Engineer: The target is a BlaI/MecI/CopY family transcriptional regulator from a Chloroflexota bacterium.

Its sequence is: MGAESAQGGGLDRLLGGLEREIMELLWLRGETSVRDVFEALNARRSEGRQLAYTTVMTVMARLADKGLLARHLVGKAHAYRVTCSRDMFLASASENLARQLVEDFGEAAIAGFVNVLQRVAPERLAALRRRARVRDADAFS

The starting minibinder, 74 residues long, is: MRIEDMTLEELKRQMAANEARHAELLQRIDALKAEGSPEALAEADRLSDEAYRISETNQEMNEEYLAKKARANQ

The two are predicted to dock like this:
Amino acid sequence: MGAESAQGGGLDRLLGGLEREIMELLWLRGETSVRDVFEALNARRSEGRQLAYTTVMTVMARLADKGLLARHLVGKAHAYRVTCSRDMFLASASENLARQLVEDFGEAAIAGFVNVLQRVAPERLAALRRRARVRDADAFS
Amino acid sequence: MRIEDMTLEELKRQMAANEARHAELLQRIDALKAEGSPEALAEADRLSDEAYRISETNQEMNEEYLAKKARANQ
């Protein structure tokens, strides 16, 4: 449990298994129909693990509801595309998690970050502490 | 009727019906979201829940269909 694979581990925490497979396909291919996604997903699966078409439709629709995909009609069926690159998604999700930690834990989140810095980058922590002491003096003004 | 008691023919027929209904629900959801009123969005949410339930049932039927098909090939 932890960050054994930096990029893969982050995606697994943010997306369910099937959601991740679909996003990876669309990040690679661009605009794609539900049928093409359905066929690509099932080409990777053994006979006993084939997905129903409605399962793929539902997950793609939910990804669009989350803002990760956009869709439009092409005839009677939907085509989907990603709304941002893979790198942009990871950066935005990382920023949102950091924001949530600060909102939920306040000074405890900051203390946790300081403890990590003490272990991995103590000189950078010392520099930050020097800047914080100056700010604390100003804040009492 | 329980899914495990359905024949291959019954499973195929019901799965096709589920796919058609699911596709209809998505079209209605898109129209409701385009309308955008609070009432339309609330209805779109209800239809989304129905589509989700259909998808879950259909995946169970698909799994049973594949299992029965594998046994028939032995």

How does it sit on the target?

Analyst: The prediction cannot place it reliably, so it has no contacts we can trust. None of these binders has been made or tested; every structure and binding effect is computed. Each mutant is compared with the parent, meaning the best design so far.

Engineer: What does E19S do in the binder's first helix?

Analyst: It is disfavored by the calculation. A long acidic side chain becomes a short neutral one, but neither version has a dependable pose, so contacts cannot explain the loss.

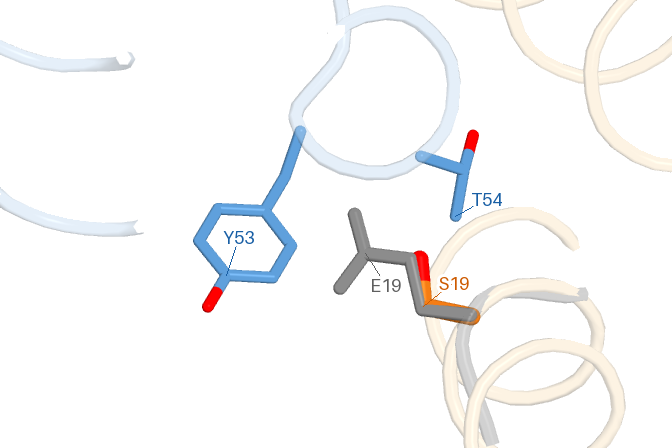
E19S with target Y53 and T54, showing the old side chain in gray, the new one in orange and target residues in blue. In every panel, a dashed line is a polar contact in that particular model; the text counts only contacts that most of the models share.

Engineer: And E19M/N58M, a methionine in each helix?

Analyst: Computed binding goes down. Both polar side chains turn hydrophobic and the placement remains uncertain. Neither change can be singled out.

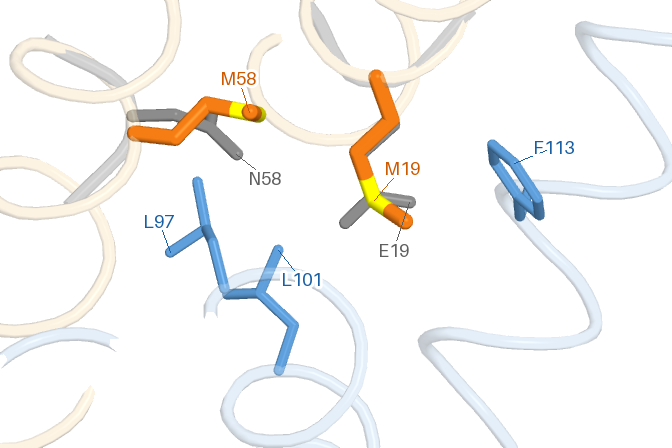
E19M/N58M with target L97, L101 and F113, the old binder overlaid on the new pose.

Engineer: What about S55A, in the second helix?

Analyst: The modelled interaction is about the same. Removing the hydroxyl leaves the binder without a clear site, and serine stays.

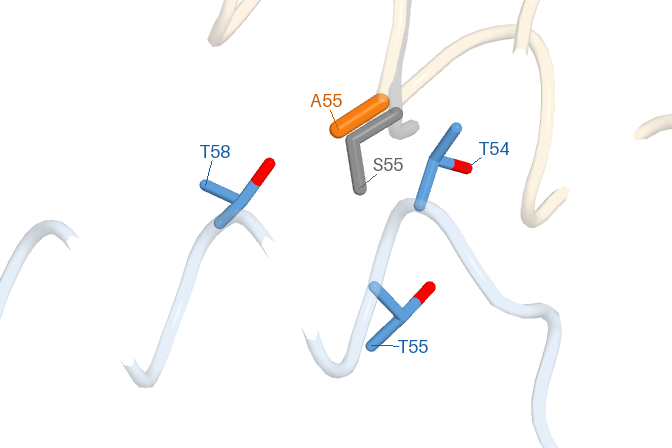
S55A with target T54, T55 and T58.

Engineer: How does N58L fare?

Analyst: It is expected to hurt. Leucine is close to asparagine in size but lacks its hydrogen-bonding amide. With neither design reliably placed, the structural cause is unknown.

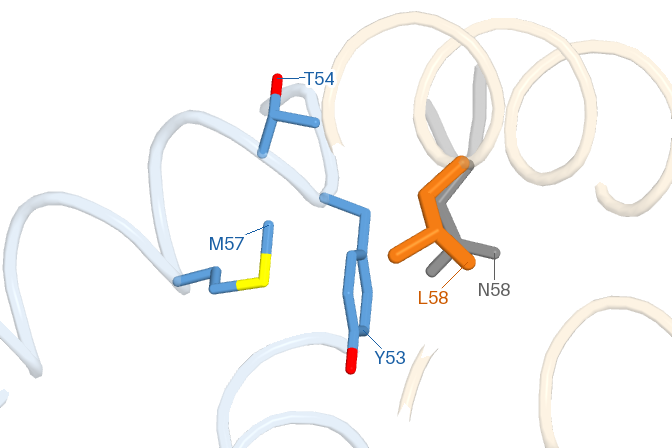
N58L with target Y53, T54 and M57, the old binder overlaid on the new pose.

Engineer: What happens with Y52S/L66Y, both in the second helix?

Analyst: Computed binding goes up, and this mutant becomes the parent. A credible pose appears, in which binder S52 hydrogen-bonds to target R62 and binder Y66 lies against target E47 and Q50. Losing the bulky ring at 52 may let the helix approach, while tyrosine at 66 may suit those polar neighbors better than leucine. The changes come together, so neither gets sole credit.

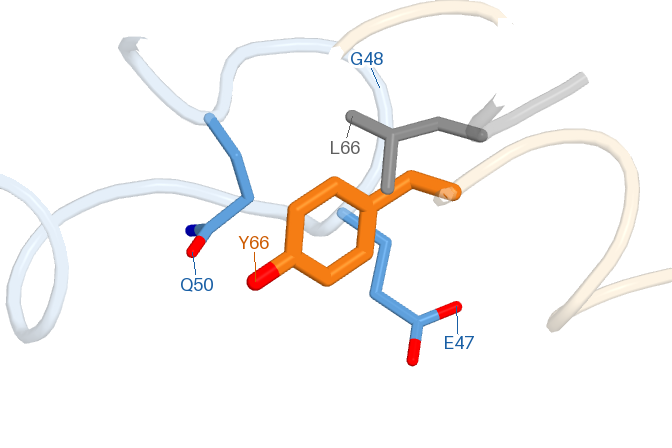
L66Y with target E47, G48 and Q50.

Engineer: On that parent, what does N58M do?

Analyst: The modelled interaction gets weaker. Binder N58 rests against target T54 and hydrogen-bonds to it, whereas with methionine the pose becomes uncertain. A small amide is probably a better partner for that threonine than a long hydrophobic chain.

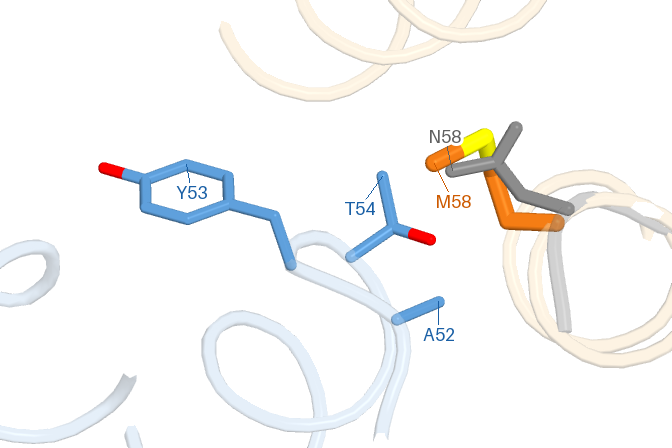
N58M overlaid on the parent's pose, with target A52, Y53 and T54.

Engineer: How about E19F/H22Y/Q27I/S52D?

Analyst: The calculation strongly disfavors it. In the parent, binder E19 contacts target Y53 and T54, and binder Q27 meets target L73. Binder H22 sits against target T54, M57 and T58, hydrogen-bonding to the last. The mutant has no reliable placement. The larger rings may crowd this helical surface, though the change to binder S52, the partner of target R62, could also matter.

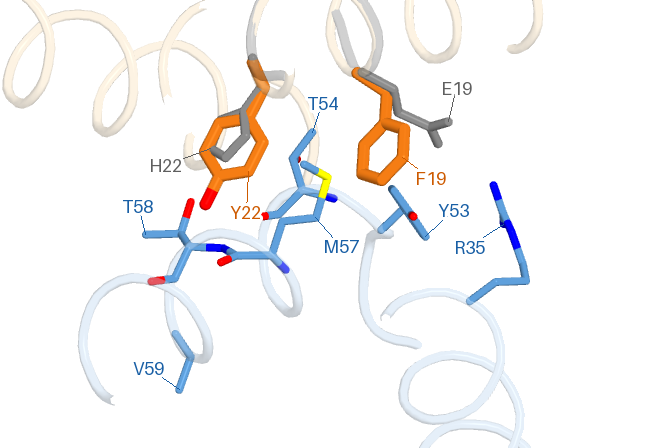
E19F/H22Y overlaid on the parent's pose, with target R35, Y53, T54, M57 and T58.

Engineer: And A23I/N58L?

Analyst: Computed binding drops sharply, and the pose is no longer clear. Binder A23 only grazes target M57, and branched isoleucine may fit poorly there. Leucine also cannot keep binder N58's hydrogen bond to target T54. Either could contribute.

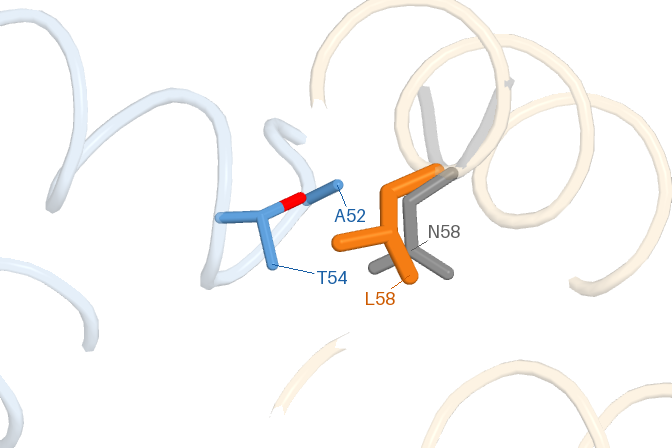
N58L overlaid on the parent's pose, with target A52 and T54.

Engineer: What does D30Y do, farther along the first helix?

Analyst: It is favored by the calculation and is carried forward. Binder D30 forms a salt bridge with target R71. Tyrosine instead lies against target R71 and H78 and hydrogen-bonds to target Y80, while binder L26 gains contact with target M57. The broad ring and its hydroxyl seem to more than repay the lost charge pair in this parent.

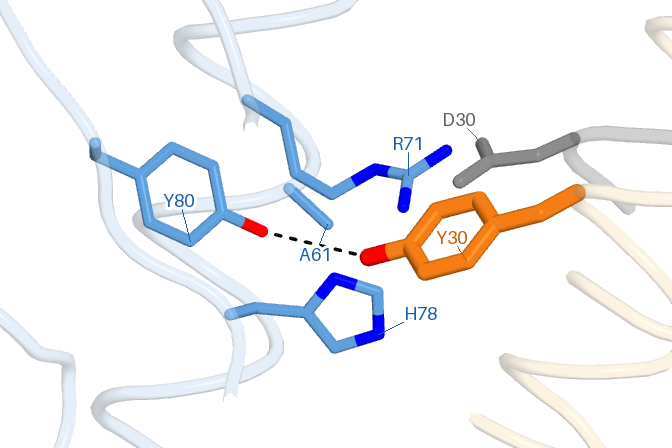
D30Y with target A61, R71, H78 and Y80.

Engineer: What about Y30N/K33Q/S52F/A70I?

Analyst: That is expected to hurt badly, and the binder loses its defined position. It gives up the ring at 30, the charge that pairs binder K33 with target D65, and the hydroxyl at 52 beside target R62. Binder A70 only brushes target E47 in the parent. The polar and ring contacts are plausible losses, but their effects cannot be separated.

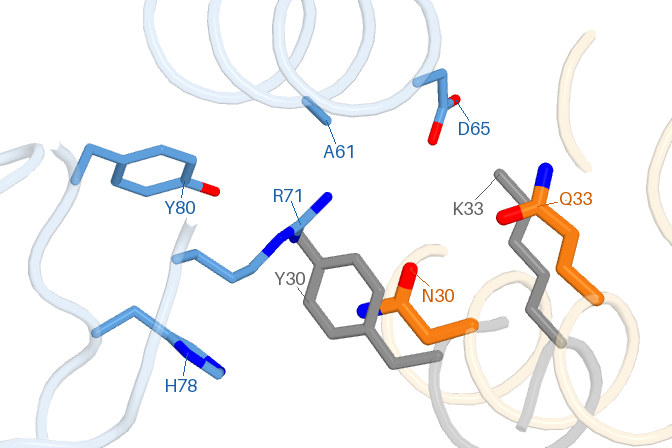
Y30N/K33Q with target A61, D65, R71, H78 and Y80.

Engineer: And L26M, in the first helix?

Analyst: Computed binding is essentially unchanged, so the parent keeps leucine. Both side chains rest on target M57, which suggests that either hydrophobic shape serves here.

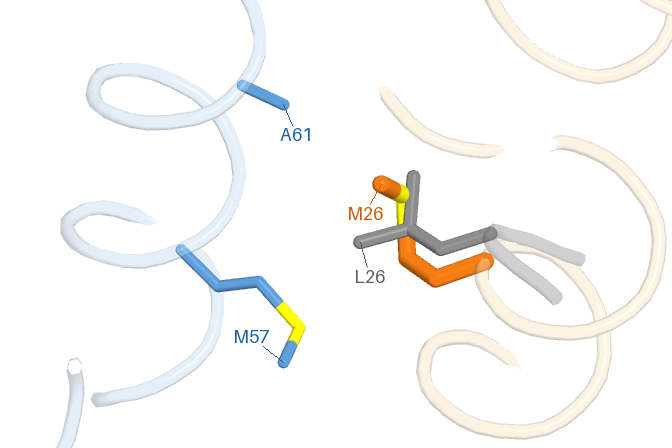
L26M with target M57 and A61.

Engineer: How does K33M/S55N/N58D/Q59E come out?

Analyst: The modelled interaction gets much weaker, with no trustworthy pose. In the parent, binder S55 hydrogen-bonds to target T58 and the backbone of target T54, and binder N58 also bonds to that T54. Binder Q59 bonds to target T55 and the backbone of target Q50 and A52. Turning amides into carboxylates removes hydrogen-bond donors and may partly bury charge. Binder K33's salt bridge to target D65 goes too, so no single cause stands out.

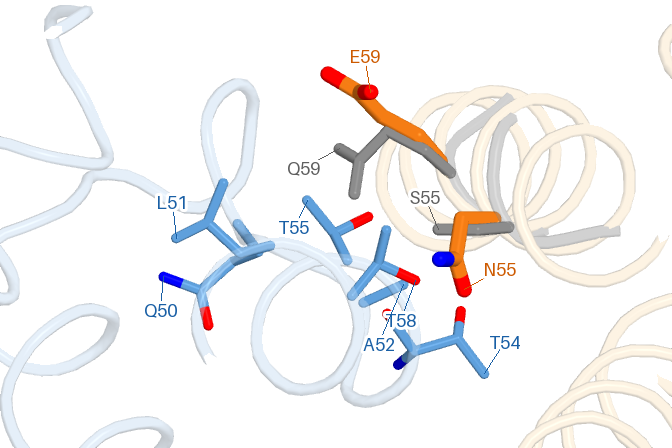
S55N/Q59E overlaid on the parent's pose, with target Q50, A52, T54, T55 and T58.

Engineer: What about S52Y/S55H/N58L/N62F, all along the second helix?

Analyst: It is heavily disfavored by the calculation, and its placement is unresolved. Binder N62 in the parent hydrogen-bonds to the backbone of target Q50 and touches target A52, extending the polar row formed by binder S52, S55 and N58. Bulkier or less polar side chains probably cannot reproduce those close hydrogen bonds.

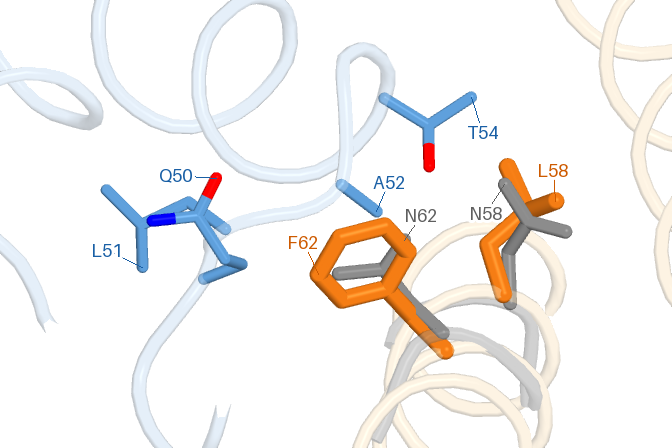
N58L/N62F overlaid on the parent's pose, with target Q50, L51, A52 and T54.

Engineer: What does A23M do?

Analyst: Computed binding goes down. Binder A23 has no consistent contact in this parent, and methionine just skims target M57, while binder N58 gains packing against target T54. These contacts do not explain the decline.

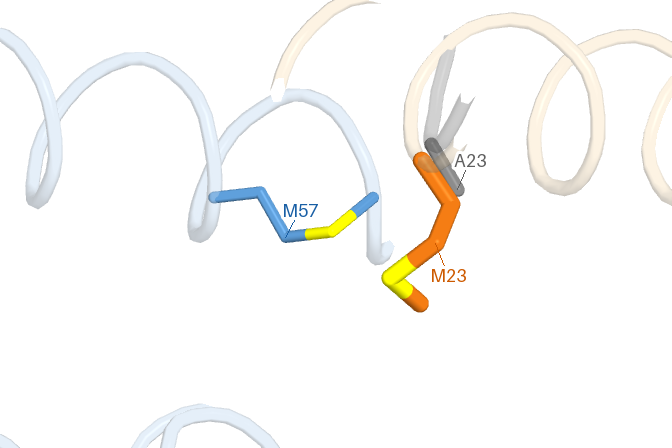
A23M with target M57.

Engineer: And H22G/A23M/L26M/Y30D, all in the first helix?

Analyst: The modelled interaction gets much stronger, and this is the new parent. Glycine gives up binder H22's contacts with target T54 and T58 and hardly reaches target M57. Binder M23 now nestles against target Y53 and A77, and binder M26 covers target M57 and A61. Binder D30 trades the ring's contacts for a salt bridge to target R71, plus packing and a hydrogen bond with target H78.

Nearby, binder E19 leaves target T54 and gains a salt bridge with target R35. Binder Q27 picks up target L73 and a hydrogen bond to the backbone of target K76.

Alone, A23M is disfavored and L26M is neutral, and Y30D undoes a favored change, so context appears to matter. Perhaps removing the histidine makes room for the methionines to settle, but no mutant isolates H22G.

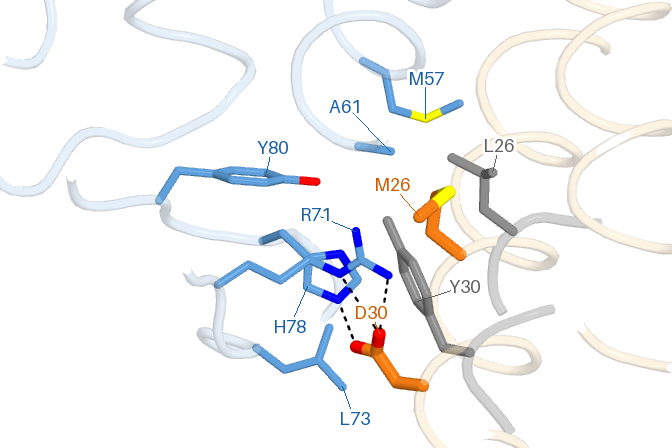
L26M/Y30D with target M57, A61, R71, L73, H78 and Y80.

Engineer: How does N58Q fare on this parent?

Analyst: It is expected to hurt a great deal. Binder N58 still touches and hydrogen-bonds to target T54, but the glutamine version cannot be placed with confidence. It keeps the amide and adds just one methylene, so length seems to matter here along with polarity.

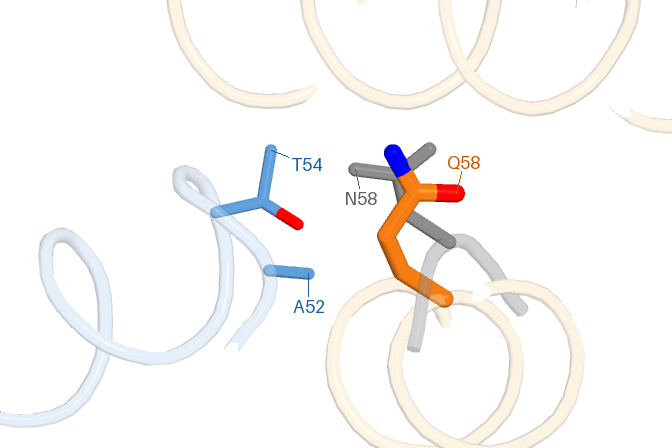
N58Q with target A52 and T54.

Engineer: And Q59I, next door?

Analyst: Computed binding falls steeply. Isoleucine contacts target L51 but loses glutamine's hydrogen bonds to target T55 and the backbone of target Q50 and A52. The pose shifts: binder E19 and M23 move from target Y53 to T54, and the salt bridge to target R35 breaks. Glutamine probably helps hold the whole binder in register.

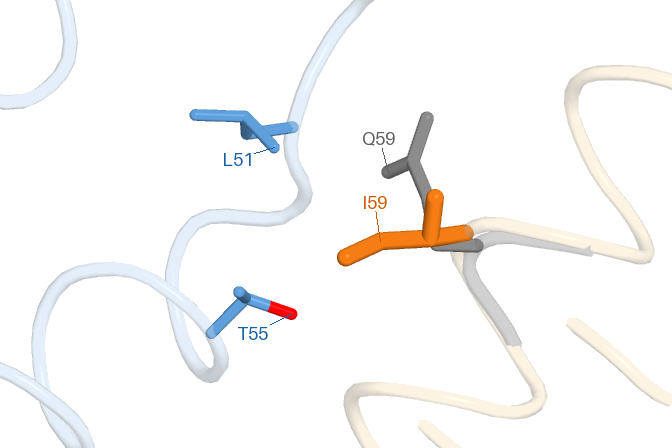
Q59I with target L51 and T55, the old binder overlaid on the new pose.

Engineer: Which design is best overall?

Analyst: The one carrying H22G/A23M/L26M/Y52S/L66Y, with position 30 back at its original aspartate. Its computed binding is far stronger than the starting design's, and its interface is predicted with confidence.

Its sequence is: MRIEDMTLEELKRQMAANEARGMELMQRIDALKAEGSPEALAEADRLSDEASRISETNQEMNEEYYAKKARANQ

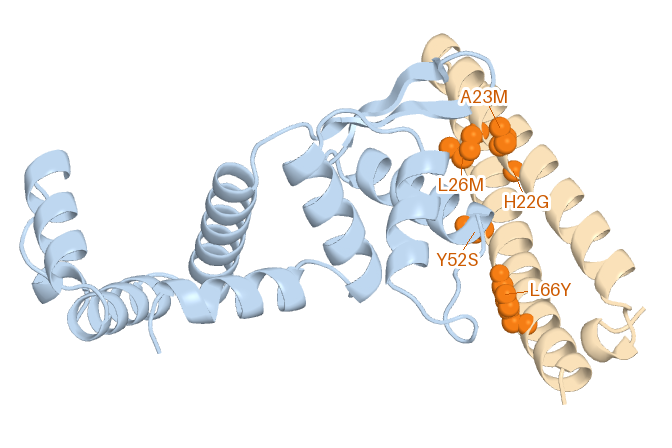
The final complex, with the target in pale blue, the binder in pale orange and side chains that differ from the start as orange spheres.

Engineer: What does this target want from a binder?

Analyst: On the first helix, the predictions favor flexible hydrophobic side chains flanked by charges. Binder M23 and M26 cover target Y53, A77, M57 and A61, in combination with glycine at binder position 22. Binder E19, D30 and K33 pair with target R35, R71 and D65 respectively, although that lysine also lies near the like charge of target R71. Binder Q27 adds contact with target L73 and K76.

On the second helix, they favor neutral hydrogen-bonding side chains: binder S55, N58, Q59 and N62, facing the target's backbone and threonines from Q50 to T58. Single changes support asparagine at 58 and glutamine at 59 most directly. Beyond them, binder Y66 lies on target E47 and Q50, and binder K69 pairs with that glutamate.

The predictions argue against a longer or hydrophobic side chain at binder position 58, isoleucine at 59, and loading that polar row with acids or rings. They also favor treating the first helix's changes as a set, since methionine at 23 is expected to hurt on its own.